The target, a HEAT repeat domain-containing protein from Gemmatimonas (possibly one domain of it): MSVEEWRVFSKGSAIKRTKRRGFLRNVAVALGNAGDPASVPALTSALSDEEPLVRGHAAWAPGRIATSASLDAPRARASVEPVPAVLDEIAAAVSGATGSSPPNRK

The starting design, a helical minibinder of 73 residues: SEEDLEELEAFIQEFKKEIREAKRKGKKPTVSEVKKNASKKSKKFMKRIGGDEDEEKTLIRFVAKIAEFILRR

Modelled complex:
Amino acid sequence: MSVEEWRVFSKGSAIKRTKRRGFLRNVAVALGNAGDPASVPALTSALSDEEPLVRGHAAWAPGRIATSASLDAPRARASVEPVPAVLDEIAAAVSGATGSSPPNRK
Amino acid sequence: SEEDLEELEAFIQEFKKEIREAKRKGKKPTVSEVKKNASKKSKKFMKRIGGDEDEEKTLIRFVAKIAEFILRR
Repeated sequence: MSVEEWRVFSKGSAIKRTKRRGFLRNVAVALGNAGDPASVPALTSALSDEEPLVRGHAAWAPGRIATSASLDAPRARASVEPVPAVLDEIAAAVSGATGSSPPNRK
Repeated sequence: SEEDLEELEAFIQEFKKEIREAKRKGKKPTVSEVKKNASKKSKKFMKRIGGDEDEEKTLIRFVAKIAEFILRR
């Protein structure tokens, strides 16, 4: 299940990793565009994903929903998040500065 | 792809609409029944767009969480 296991299974795993994170990013975008608080539990799960692309979109989407409850999980994630781009998305969501467009990949 | 994203958005919206309509009509399905239906619908959707088994499992997990939220409210 770990990121290290993905690295060990390199070539076929690289294709699957790209498809997986792209699909999960799309799910997060769809949930954020809907703006529906019903999506919060799913987005909360994605905030601890192994891929920073997924985590960043999972922070963006709660910012689009913009309820007090939707922002609880992004706030909690900020204390342990190592990737600056993800921290930027969390900060934008919490401060009400979330853009209407999903973040770009980095 | 953009087409896959649009289809995914439509699928999620239709799924949420179905659950909310059932709840509004006083037909309160159990969380277990809705999760089972979510699994079936997600499998059909993924087959239609050519998604793999890992993507399918991921979608089922997300849709099930959405269903739980709607039913518990």

The site was a mostly helical stretch of the target from K16 to A46, mixing nonpolar side chains such as F23, L24 and V27 with charged ones such as R20 and the loop residue D36. All structures and binding outcomes here were computed, and none was checked by experiment. Each candidate was made from, and compared with, the best design so far, called the template. The first template, the starting design, could not be placed reliably on the target.

The first candidate, E9G+K16R, was expected to be a weaker binder. Both mutations lay in the binder's first helix. Glycine tends to destabilize helices, but with neither design docked convincingly, no contact explained the result.

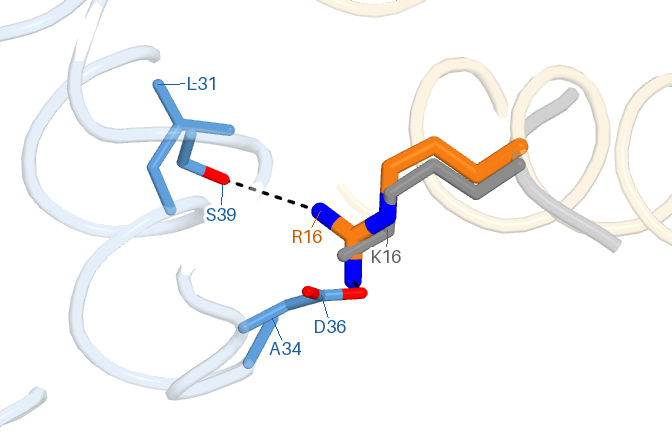
K16R near target L31, A34, D36 and S39, with the old side chain gray, the new one orange and target residues blue. Dashes in these pictures mark polar contacts in a single prediction; the text counts only contacts that most of the models share.

With L59Y, in the binder's third helix, predicted binding was weaker. A leucine had become a larger, more polar aromatic residue, but the placement remained too uncertain to show why that hurt.

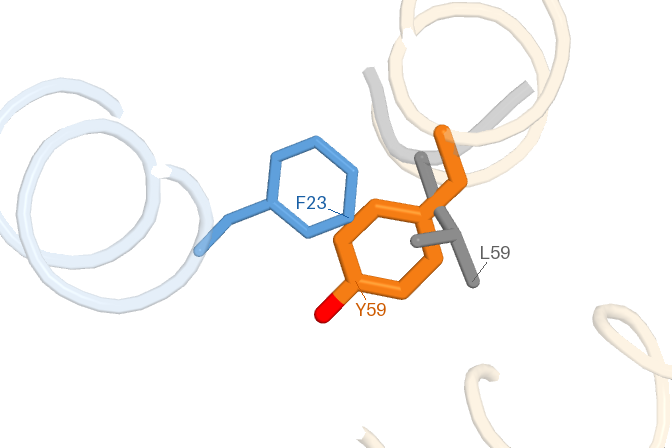
L59Y beside target F23, with the old binder laid onto the new pose.

K16R+R20Q left predicted binding about the same. The pair kept one positive charge on the binder's first helix and removed another, without producing a trustworthy model of the complex.

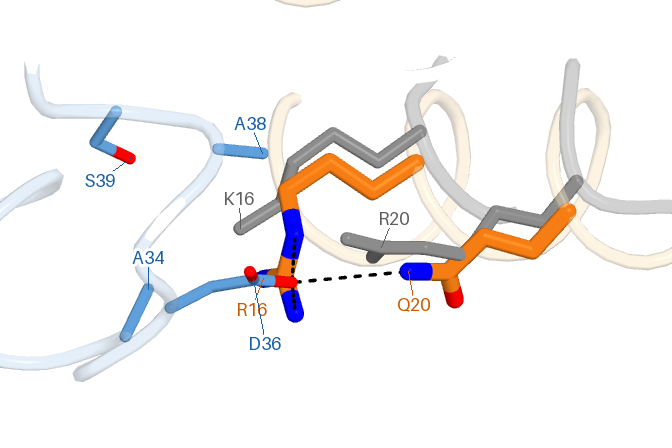
K16R+R20Q with target A34, D36, A38 and S39.

Predicted binding was weaker for L8Y+R20Q, again with no dependable pose. Since R20Q had just appeared in a neutral pair, suspicion fell on the bulky tyrosine, although it was not tested alone.

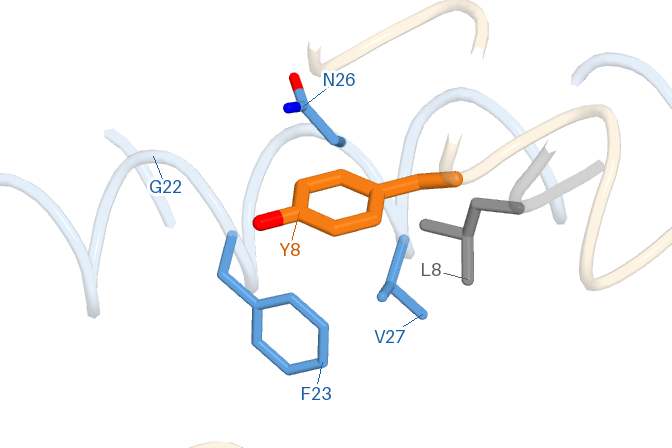
L8Y with target G22, F23, N26 and V27.

F62Y was expected to be a stronger binder. The complex now took on a well-defined arrangement, with Y62, on the third helix, resting against target V27 and A42. Tyrosine keeps the flat ring that can cover such small nonpolar residues and adds a hydroxyl, but the contacts did not reveal what that group contributed. This candidate became the template.

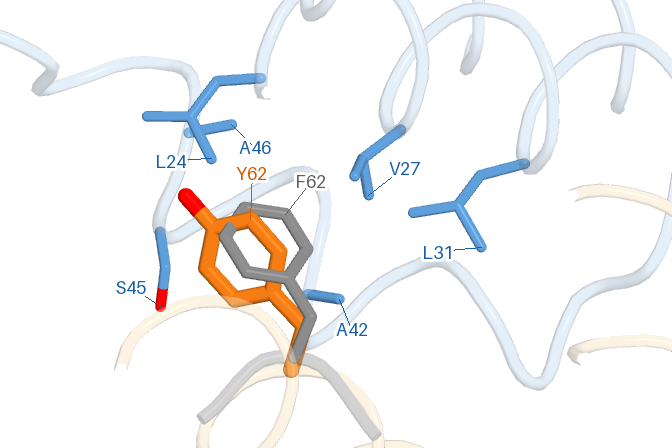
F62Y among target L24, V27, L31, A42, S45 and A46.

Adding E9S+K65M made predicted binding stronger. Binder E9 had lain against target A30 and hydrogen-bonded to N33, whereas serine only grazed A30. On the third helix, K65 had met target P41, and methionine reached both P41 and S45. Elsewhere, binder E55 gained contact with target R20, and Y62 with A46. An uncharged, flexible chain plausibly suited the proline surface better than lysine, though the credit could not be divided. Both mutations were carried forward.

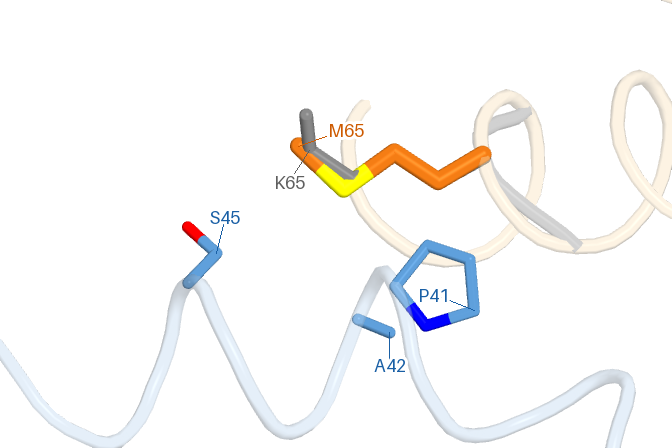
K65M with target P41, A42 and S45.

For L8F, predicted binding was much weaker. The binder's leucine had nestled against target N26 and V27, and with phenylalanine the model no longer settled on a position. Together with the earlier tyrosine, this suggested too little room for an aromatic ring.

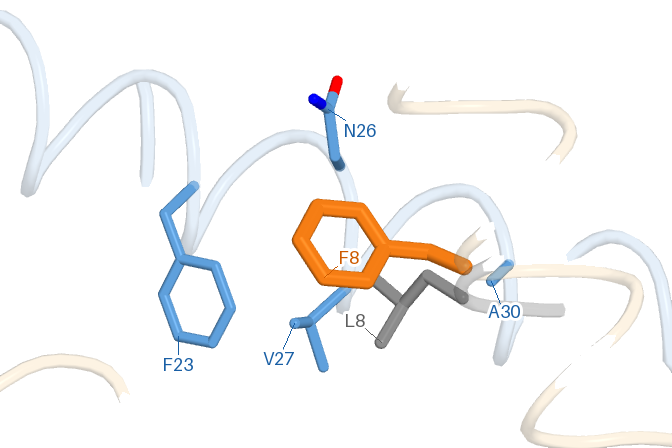
L8F with target F23, N26, V27 and A30.

E55Y, in the third helix, was expected to be a weaker binder. The glutamate had touched target R20 and F23 and hydrogen-bonded to the R20 backbone. Tyrosine kept all of this and added both packing and a backbone hydrogen bond with target K19. The contacts therefore did not explain the decline, a reminder that touching more of the target need not improve a design.

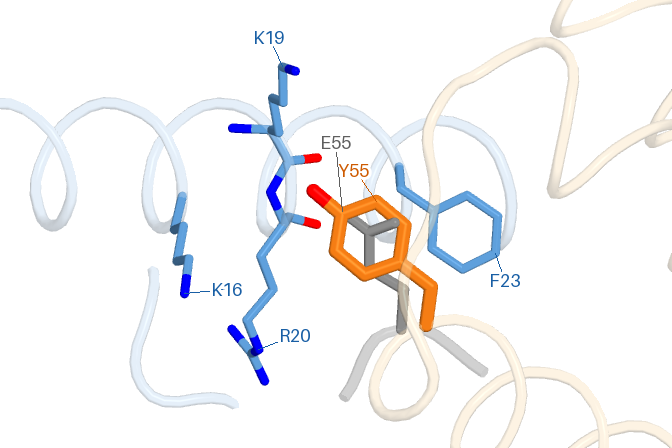
E55Y with target K16, K19, R20 and F23.

L59I+I70V gave much weaker predicted binding. In the template, binder L59 had leaned on target F23 and I70 on A38, and the candidate lost its defined pose. Isoleucine branches closer to the backbone than leucine, and valine is shorter than isoleucine, so either seemingly mild swap could have spoiled a close fit.

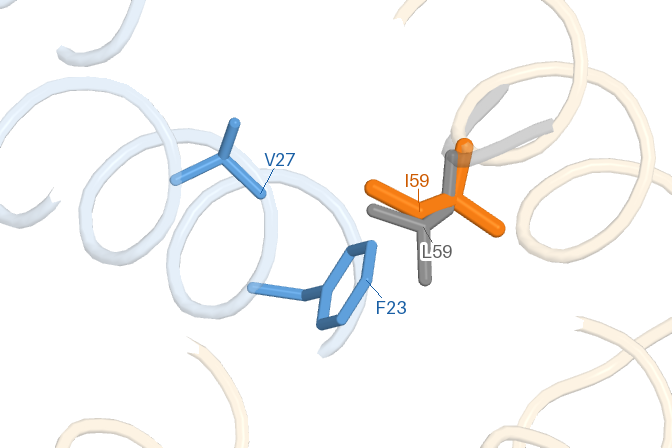
L59I with target F23 and V27.

Predicted binding was also weaker with I49L, in the second helix. The isoleucine had just brushed target F23, while leucine made no consistent contact, and binder I66 lost touch with target A38. Side-chain shape appeared to matter even at this marginal position.

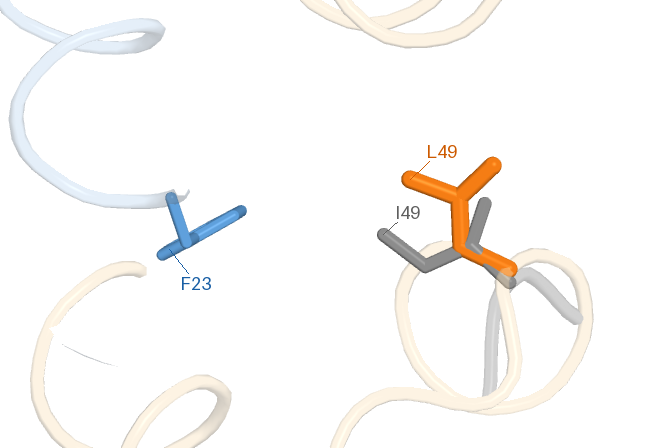
I49L beside target F23.

The S9G candidate was expected to be a weaker binder. Serine and glycine both merely skimmed target A30. Elsewhere, binder E2 gained a salt bridge with target R105, binder I66 shifted from A38 to A42, and binder K16 lost contact with D36. Glycine may have loosened the first helix, which would also fit the result for E9G+K16R.

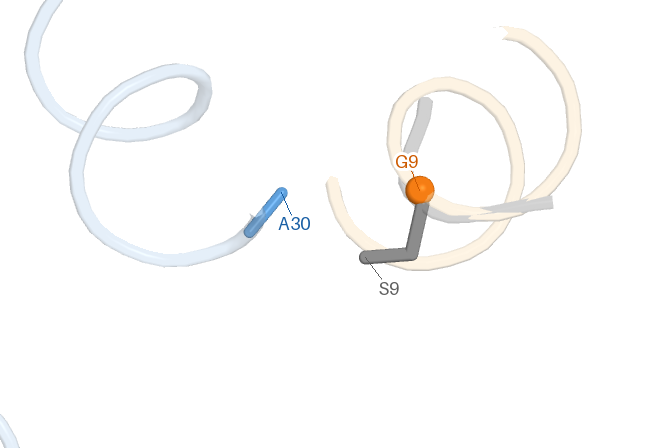
S9G beside target A30.

With E55M, predicted binding was stronger. Methionine gave up the glutamate's hydrogen bond to the target R20 backbone but lay along K19, R20 and F23, while neighboring binder D54 formed a salt bridge with target R20. A slender, nonpolar chain may have fitted the phenyl ring and the hydrocarbon stems of these basic residues better than either glutamate or a rigid tyrosine. The mutation joined the template.

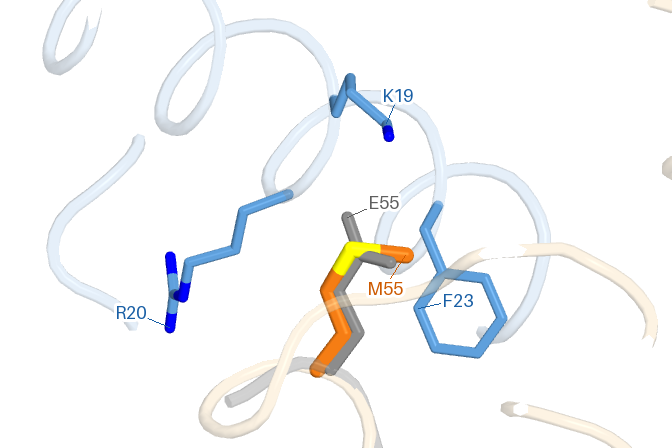
E55M with target K19, R20 and F23.

D4M+E56T was expected to be a stronger binder. Binder position 4, in the first helix, only grazed target N26 before and after, and position 56, in the third, had no lasting contact in either form. Binder K16 stopped packing against target D36, though a salt bridge linked them in the new model, and M55 lost target K19. The contacts offered no clear reason for the gain. Removing negative charges from an acidic part of the binder might have eased internal repulsion. Both mutations were kept.

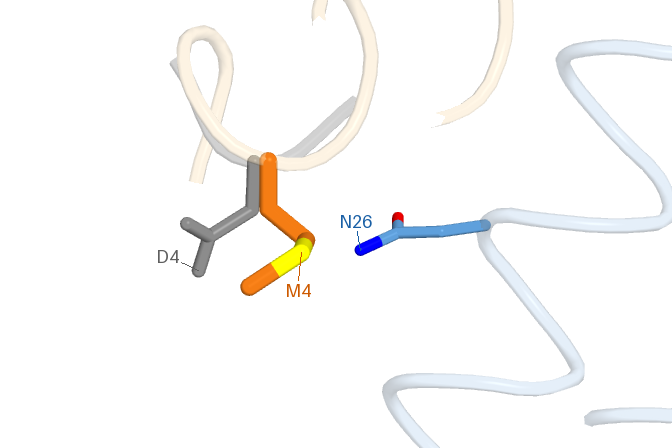
D4M beside target N26.

F69Y made essentially no difference to predicted binding. Either ring, on the binder's third helix, covered target P37, A38 and P41, so the hydroxyl seemed tolerated but of little use. The template retained phenylalanine.

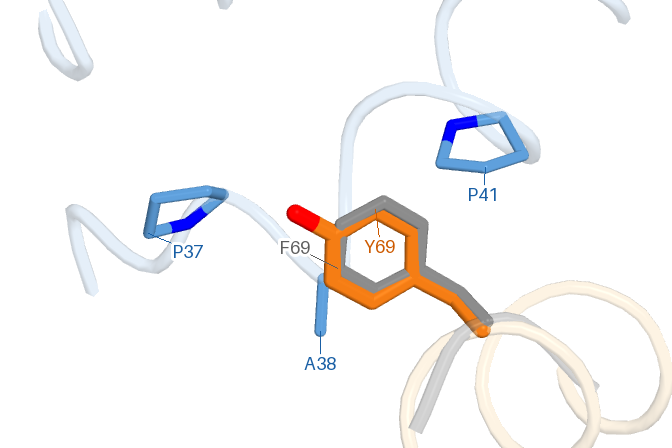
F69Y with target P37, A38 and P41.

Predicted binding was likewise about unchanged for K16L+T58D. Binder position 16 traded its salt bridge with target D36 for simple packing. Position 58 stayed against target L24 and, as aspartate, formed a salt bridge with target R20, while binder D54 lost its own. Binder Y62 gained L24 and lost A46. Gains and losses may have canceled, and neither mutation was kept.

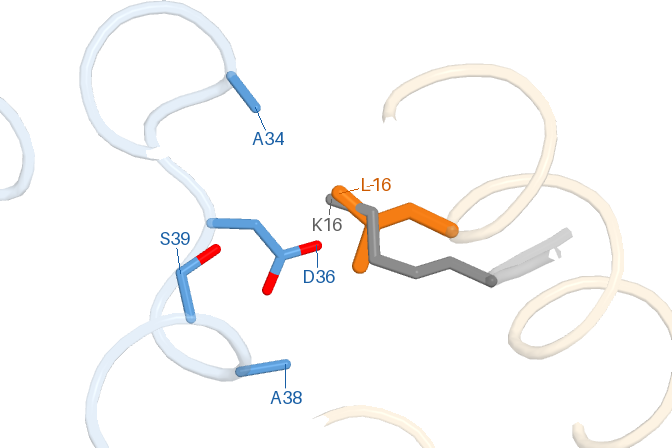
K16L with target A34, D36, A38 and S39.

L8N+M55F was expected to be a much weaker binder. Binder L8 had been in contact with target F23, N26 and V27, and M55 with R20 and F23, but the candidate could not be docked with any certainty. Asparagine put a polar group on a largely nonpolar patch, and phenylalanine put a ring where tyrosine had fared poorly. Either could have been responsible.

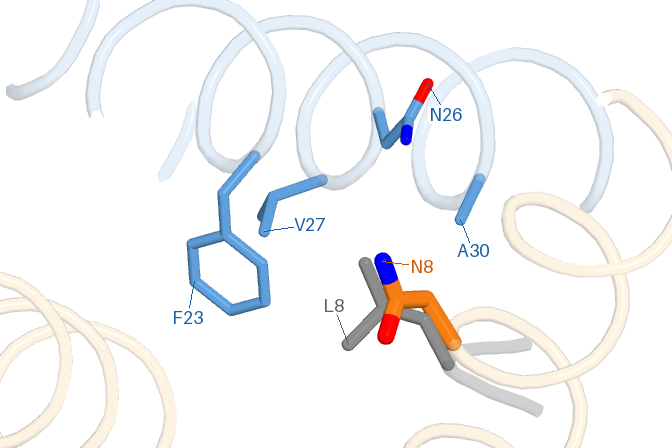
L8N with target F23, N26, V27 and A30, the variant laid onto the earlier design's pose.

The best design overall carried D4M+E9S+E55M+E56T+F62Y+K65M. It had a confidently modelled interface and was expected to be a much stronger binder than the starting design.

Its sequence: SEEMLEELSAFIQEFKKEIREAKRKGKKPTVSEVKKNASKKSKKFMKRIGGDEDMTKTLIRYVAMIAEFILRR

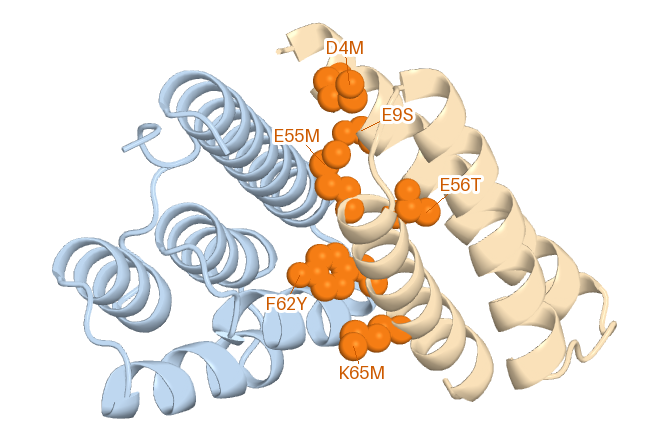
The final complex, with the target pale blue, the binder pale orange and the side chains that differ from the start as orange spheres.

For this target, the predictions favored a nonpolar core with closely matched shapes. Around target F23, that meant binder L8, M46, I49 and L59, with a flexible methionine at 55. Binder L5 and I12 extended the surface over target V29, A30 and L31. Along the target's P37 to A46 helix, the preferred arrangement had tyrosine at binder position 62, which also reached V27, methionine at 65, either aromatic ring tried at 69, and isoleucines at 66 and 70.

Polar partners lined the edges: binder K16 and R20 paired with target D36, binder D54 with target R20, and binder R61 with target S45. At least some of these salt bridges appeared exchangeable. Uncharged residues at binder positions 4 and 56 were favored as a pair.

The predictions argued against aromatic rings at binder positions 8 and 55, glycine at 9, leucine at 49 and tyrosine at 59. They also disfavored L59I+I70V and L8N+M55F, although the individual mutations in those pairs were never tested alone.